# Side-chain substitutions in a minibinder for ribosome-binding factor A

The target was ribosome-binding factor A from Chloroflexota.

Target sequence: MSKIRQERTAEQIQFILSELFLREVSDPRLIGITVTQVLIDRELQHANIYVNALGDEEREEEVMAGLASATGFLRGQIAQRLDLRSAPVVRFHWDPRLRYAEEVNDLLDSLEIPPATDDAPPADVVDAAGE

Starting binder sequence: SALEEALRLIRILRRQIRNALAGAKRTLADPNATDEDREIARRVRRRARRKQERYGRYGLENPESEEARRILEEALRRMRGSPEDMREILRKLR

Computed backbone of the complex, before any changes:
Amino acid sequence: MSKIRQERTAEQIQFILSELFLREVSDPRLIGITVTQVLIDRELQHANIYVNALGDEEREEEVMAGLASATGFLRGQIAQRLDLRSAPVVRFHWDPRLRYAEEVNDLLDSLEIPPATDDAPPADVVDAAGE
Amino acid sequence: SALEEALRLIRILRRQIRNALAGAKRTLADPNATDEDREIARRVRRRARRKQERYGRYGLENPESEEARRILEEALRRMRGSPEDMREILRKLR
């Protein structure tokens, strides 16, 4: 039972934080970050939260500084939305694993496999119109 | 399997691209954003679009598609002579 509650609580925290980063956090240092994993202890007192920003290692320092600045707010939101008597202490960690996703693409390029059809969306090449 | 692991990775990256583009769009549309805020948002947008283009090139923007599976299967087949590279990549992603 407590393992199921740990896992459920971790999933809830991941959902809450993802929603907050997408919709409510305005700190530009935190644009485009993703929560990749949440680990919480059995007593629901310590949450370790793993994040990344598209594998862009240049952003690690600024993202981690923004998270440090936002920790109190985020902890309060977690406690409020989970209706917990005591908010878990949160620690943020940079998740280095996403850089290996780029290696998959580099591997595909190195194998010279023919690309997909020309019906790929071209919208990203014509974004000169706006903001 | 190695294919399913690669597909799971691509789903994660695809979600990250969407979230980054949405966040950048919000900041760039915000009249209260500073010039520094907009500069960060433009960098995020540019990098996310570059990744989206790479995945579109191989049909990987939809990892459930037959094209995405075929391309990944071909890549994995060609790696049989060096399976350690793909295993190492997948191990690091767990």

All structures and outcomes below are computational predictions, and none has been checked by experiment.

## 1. L9V and I89F

Binder Leu9 (helix 1) packed against target Ala101 and Val104, while Ile89 (helix 4) grazed target Tyr100, Glu103 and Val104. Predicted binding was essentially unaffected by L9V with I89F. The variant could not be placed reliably on the target, leaving its contacts uncertain, and the starting design remained the parent.

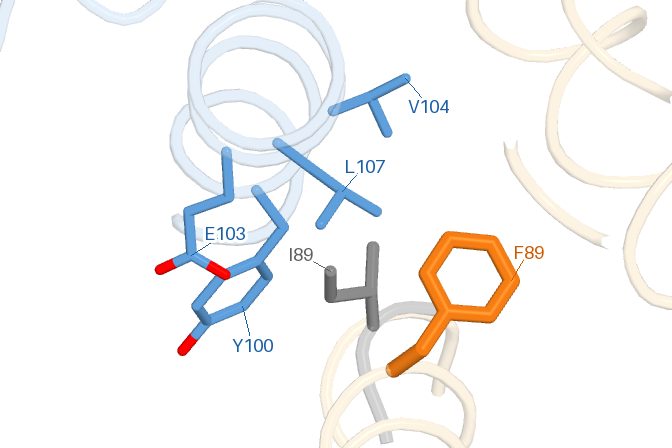
I89F, with the variant overlaid on the parent's pose, near target Tyr100, Glu103 and Val104 (old side chain gray, new orange, target blue). Here and below, any dashes link polar atoms that lie close in one sampled model; the discussion ignores those that don't recur across predictions.

## 2. L13R

Binder Leu13 (helix 1) lay against target Leu98 and Ala101. Compared with the parent, L13R was predicted to bind better, and it was adopted. Arginine kept those contacts, reached target Leu54, formed salt bridges with Asp56 and Glu102, and hydrogen-bonded to Asn52 and the Leu98 backbone. The site probably suited a long nonpolar stem ending in a positive charge.

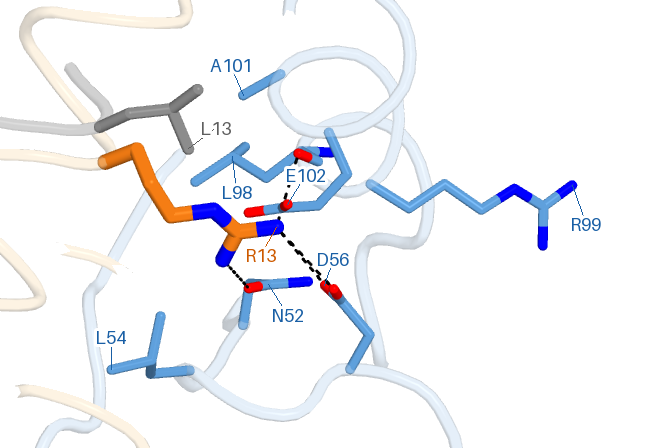
L13R with target Asn52, Asp56, Leu98 and Glu102.

## 3. V44E and R54Q

In binder helix 2, Val44 touched target Ile31, and Arg54 contacted Asn105 and paired with the acidic Glu102, Asp106 and Asp109. When V44E and R54Q were introduced, the predicted verdict was improvement, and both were kept. Glu44 retained Ile31 and added a salt bridge to target Arg59, despite the like charge of nearby Glu62. Gln54 kept only the Asn105 contact. The new charge pair may have helped, but neither substitution was assessed alone.

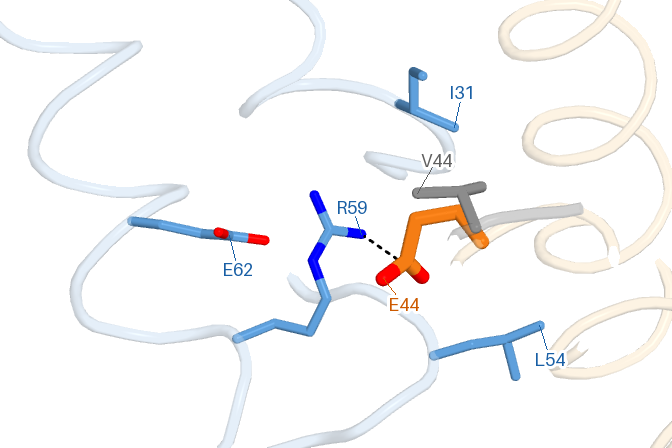
V44E with target Ile31, Arg59 and Glu62.

## 4. A6L, I10T, R14V and K92A

Binder Ala6, Ile10 and Arg14 (helix 1) had no persistent target contacts; Lys92 (helix 4) rested on target Tyr100. Together, the four substitutions amounted to a predicted improvement and were carried forward. Leu6 reached target Ala101 and Val104, Ala92 still touched Tyr100, and Thr10 and Val14 remained unengaged. Added hydrophobic packing was a plausible cause, although Leu6 was not isolated.

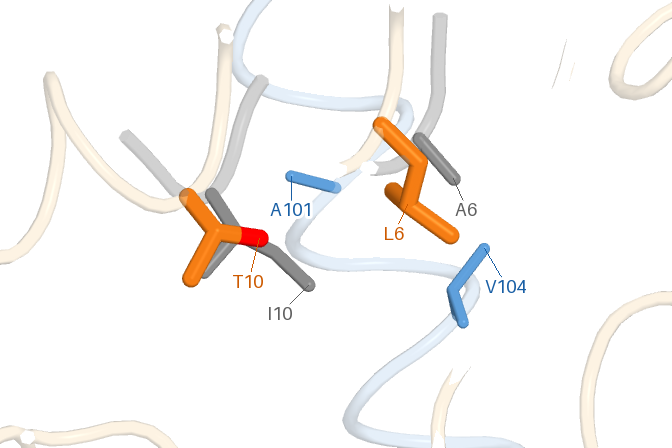
A6L and I10T with target Ala101 and Val104.

## 5. Q52E

Binder Gln52 (helix 2) made no steady contact with the target. Benchmarked against the parent, Q52E ranked about equally for predicted binding and was not kept. Glutamate also found no partner, which probably made the added charge unimportant.

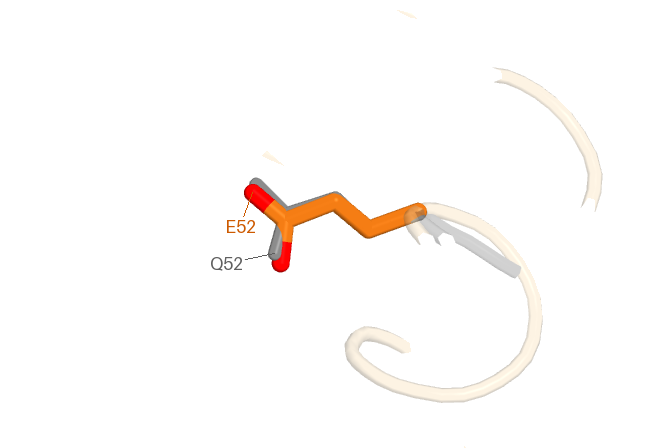
Q52E, with the parent overlaid on the new pose and no target residue close enough to draw.

## 6. T27N

Binder Thr27 (helix 1) brushed target Ser26 and Ile31. T27N left predicted binding much the same, and the parent was retained. Asparagine skimmed those residues and Pro28, apparently too lightly to matter.

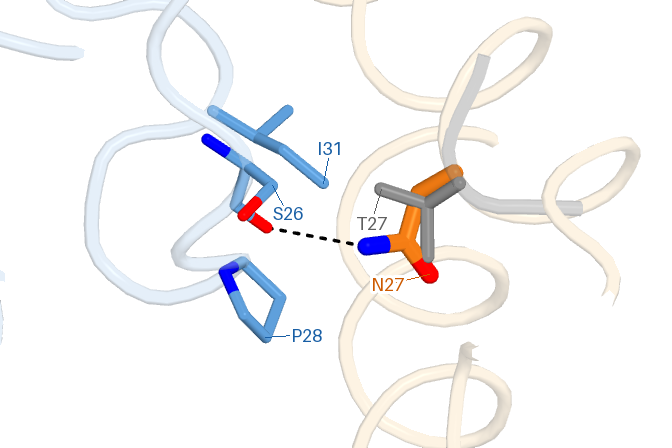
T27N with target Ser26, Pro28 and Ile31.

## 7. R13E, L21N, R47W and A92E

Binder Arg13 engaged target Asn52, Leu54, Asp56, Leu98 and Glu102, whereas Leu21 (helix 1) had no steady partner. Binder Arg47 (helix 2) lay on target Leu54, Gly55 and Arg59 and paired with Glu58; binder Ala92 touched Tyr100. The variant's predicted binding was judged far worse than the parent's, and it was discarded. No reliable pose emerged. Charge reversal at position 13, facing target carboxylates, was a likely contributor, but the other substitutions could have shared responsibility.

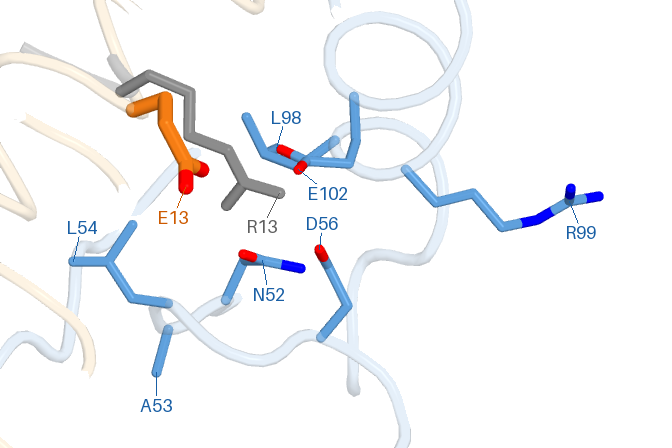
R13E, with the variant overlaid on the parent's pose, near target Asp56, Leu98 and Glu102.

## 8. Q16I and R18K

In binder helix 1, Gln16 packed against target Thr34, Ala53 and Leu54 and hydrogen-bonded to Asn52; Arg18 had no lasting contact. With Q16I and R18K introduced, the prediction was stronger binding, and this variant became the parent. Ile16 packed against all those residues and Leu98, while Lys18 stayed unengaged. Filling this largely nonpolar patch may have outweighed the loss of polar bonds, including those from binder Arg13 to target Asn52 and Asp56.

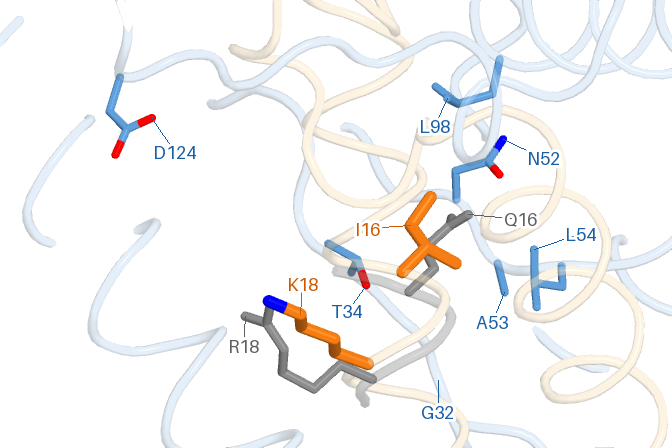
Q16I and R18K with target Thr34, Asn52, Leu54 and Leu98.

## 9. I12L and L76F

Binder Ile12 (helix 1) contacted target Thr36 and Leu98, and Leu76 (helix 3) grazed target Tyr100. The pair of substitutions was a predicted setback and was dropped. Leu12 kept Thr36 but lost Leu98, and Phe76 made no steady contact. Isoleucine's branching may have fitted better, though the two effects were not separated.

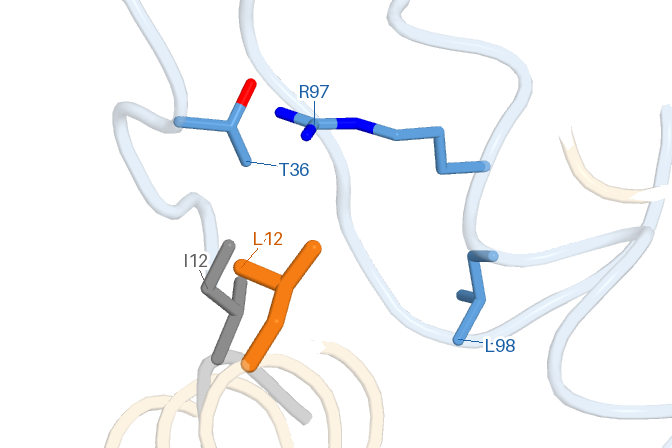
I12L with target Thr36, Arg97 and Leu98.

## 10. N19L and E44V

Binder Asn19 (helix 1) touched target Gly32 and hydrogen-bonded to Thr34; binder Glu44 contacted Ile31 and paired with Arg59. Against the parent, this variant ranked far lower for predicted binding and was rejected. Leu19 kept only Gly32, and Val44 only Ile31. Losing the salt bridge was a plausible cause, consistent with round 3, although the hydrogen bond disappeared too.

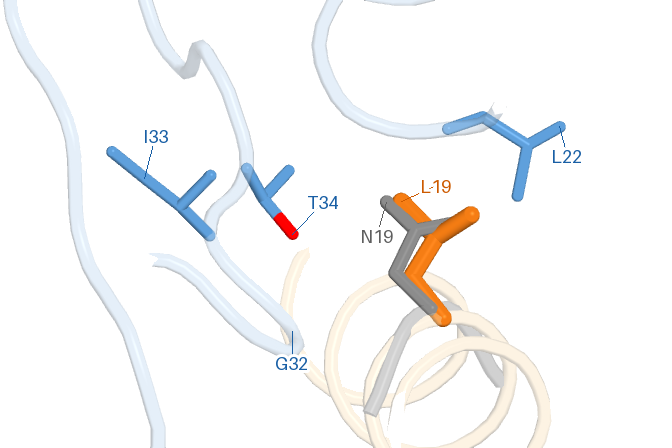
N19L with target Gly32, Ile33 and Thr34.

## 11. R26F, Y55F, R57E and G59L

Binder Arg26 (helix 1) hydrogen-bonded to the target backbone at Arg23 and Val25. In helix 2, Tyr55 hydrogen-bonded to target Asn105, and Arg57 paired with Asp109 and made a backbone hydrogen bond to Ala116, which binder loop residue Gly59 grazed. Predicted binding was greatly diminished by these substitutions, and none was kept. The pose shifted: Phe26 lay on target Leu22 and Arg23, Phe55 met Leu108 and Asp109, and Glu57 and Leu59 had no stable partners. Removing several polar anchors at once probably contributed.

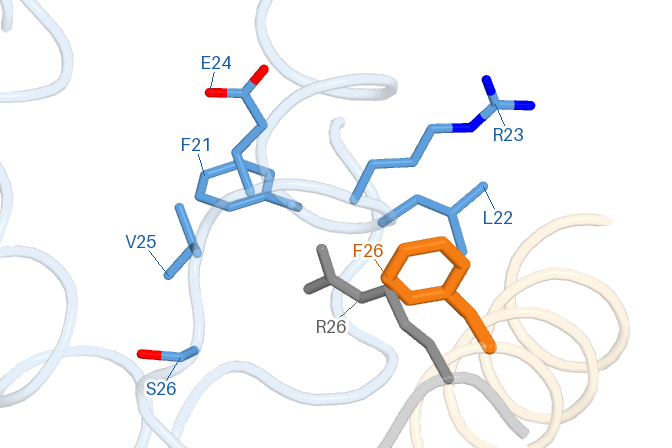
R26F with target Leu22, Arg23 and Val25.

## 12. R13L and I16A

Binder Arg13 contacted target Leu54, the Leu98 backbone and Glu102, while Ile16 covered Thr34, Asn52, Ala53, Leu54 and Leu98. Relative to the parent, the variant was predicted to bind far worse, and it was set aside. Leu13 touched only Leu98, and Ala16 only Leu54 and Leu98. Lost charge pairing and thinner packing probably both mattered, in line with rounds 2 and 8.

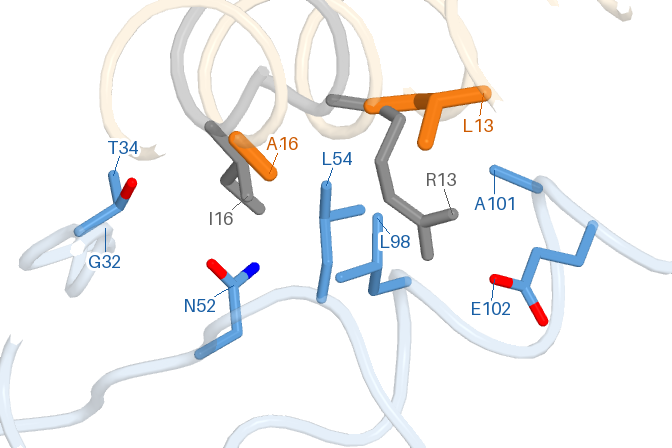
I16A and R13L with target Thr34, Leu54, Leu98 and Glu102.

## 13. L6F

Binder Leu6 sat against target Tyr100, Ala101 and Val104. When L6F was introduced, the predicted verdict was impairment, so leucine stayed. Phenylalanine lost Tyr100, and binder Leu9, Ile12 and Arg13 each shed contacts. The rigid ring may have disturbed the seating of helix 1.

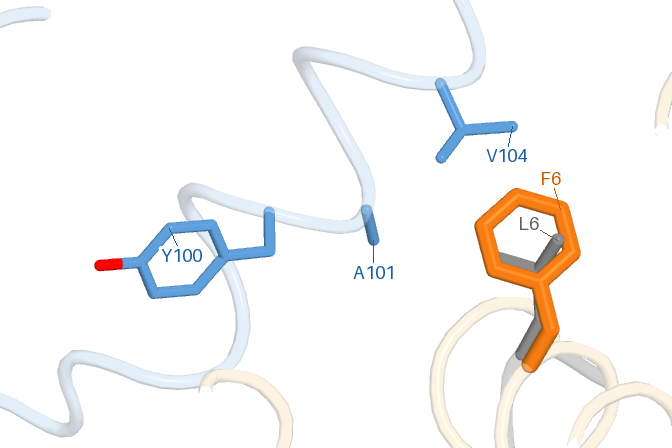
L6F with target Tyr100, Ala101 and Val104.

## 14. R43L and E74Q

Binder Arg43 (helix 2) formed a salt bridge with target Glu62 near the like-charged Arg59, and Glu74 (helix 3) packed against target Ile113. In sum, R43L with E74Q was a predicted setback and was not retained. Neither new residue held a contact, and binder Glu44 no longer packed against Arg59. Disruption of this charged cluster was one possible reason; the lost Ile113 contact was another.

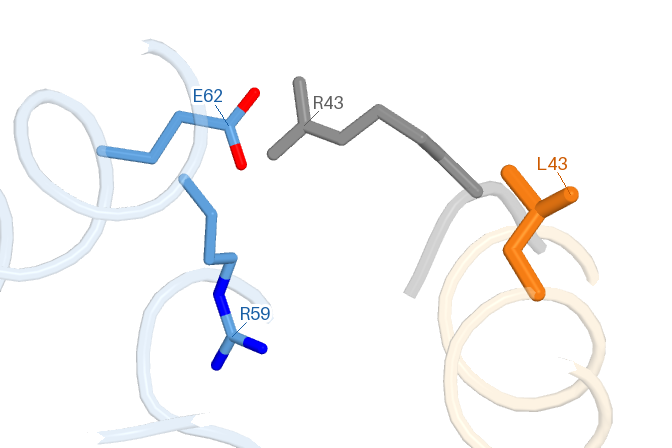
R43L with target Arg59 and Glu62.

## 15. E5L, R8E, N19L and A24K

In binder helix 1, Glu5 grazed target Arg97, Arg8 lay near that same positive charge, Asn19 engaged Gly32 and Thr34, and Ala24 brushed Ile31. Benchmarked against the parent, the variant ranked far lower for predicted binding and was discarded. The pose moved, the new residues made glancing contacts at most, and binder Leu6 left target Ala101 and Val104. Removing the apparent repulsion at position 8 was evidently insufficient, and the contacts did not reveal what drove the shift.

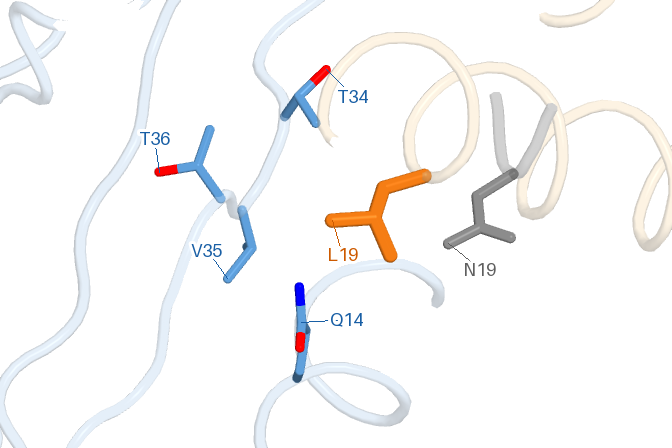
N19L, with the parent overlaid on the new pose, near target Gln14, Thr34, Val35 and Thr36.

## 16. N19L and A92P

Binder Asn19 contacted target Gly32 and Thr34, and Ala92 only skimmed target Arg99. Predicted binding was largely unaffected by N19L with A92P, and the parent stood. Leu19 packed against Thr34 without the hydrogen bond, and Pro92 had no steady partner. This suggested that N19L alone did not explain the large losses in rounds 10 and 15.

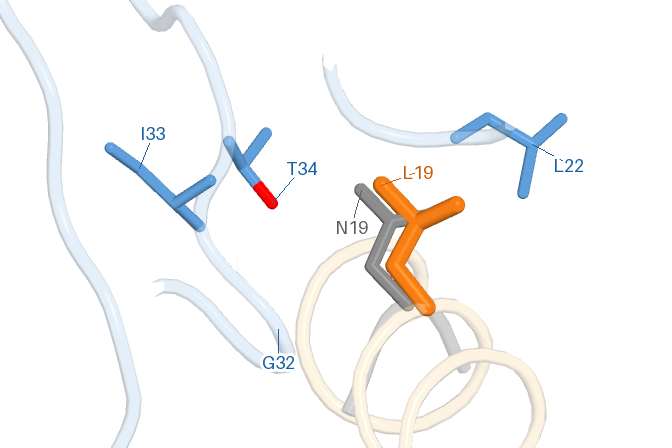
N19L with target Gly32, Ile33 and Thr34.

## Final design and target preferences

The best design came from round 8 and carried A6L, I10T, L13R, R14V, Q16I, R18K, V44E, R54Q and K92A. Its interface was modelled with confidence, and it was predicted to bind far better than the starting design.

Final binder sequence: SALEELLRLTRIRVRIIKNALAGAKRTLADPNATDEDREIARRERRRARRKQEQYGRYGLENPESEEARRILEEALRRMRGSPEDMREILRALR

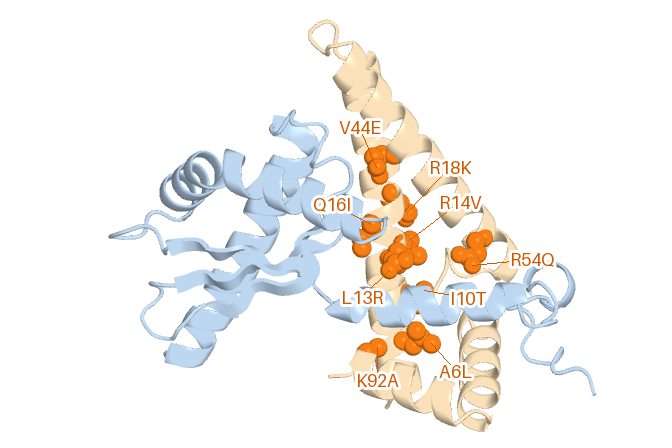
The final complex, with the target pale blue, the binder pale orange and side chains that differ from the start as orange spheres.

The predictions favored aliphatic packing along binder helix 1: Leu6 against target Tyr100, Ala101 and Val104, Ile12 against Thr36 and Leu98, and Ile16 across Thr34, Leu54 and Leu98. They also favored matched charges, with binder Arg13 facing target Glu102, Glu44 facing Arg59 and Arg43 facing Glu62. Hydrogen-bonding side chains at binder positions 26, 54 and 55, together with Arg57, held the target backbone near Arg23 and the Asn105–Asp109 stretch. Only the preferences at positions 6 and 13 rested on single substitutions.

Binder positions 27 and 52, and probably 19 and 92, tolerated the neutral changes described above. The predictions argued against phenylalanine at position 6 and against leucine or glutamate at 13. Less directly, they disfavored shrinking Ile16 or replacing charge-paired and hydrogen-bonding residues with hydrophobic ones, especially several at once.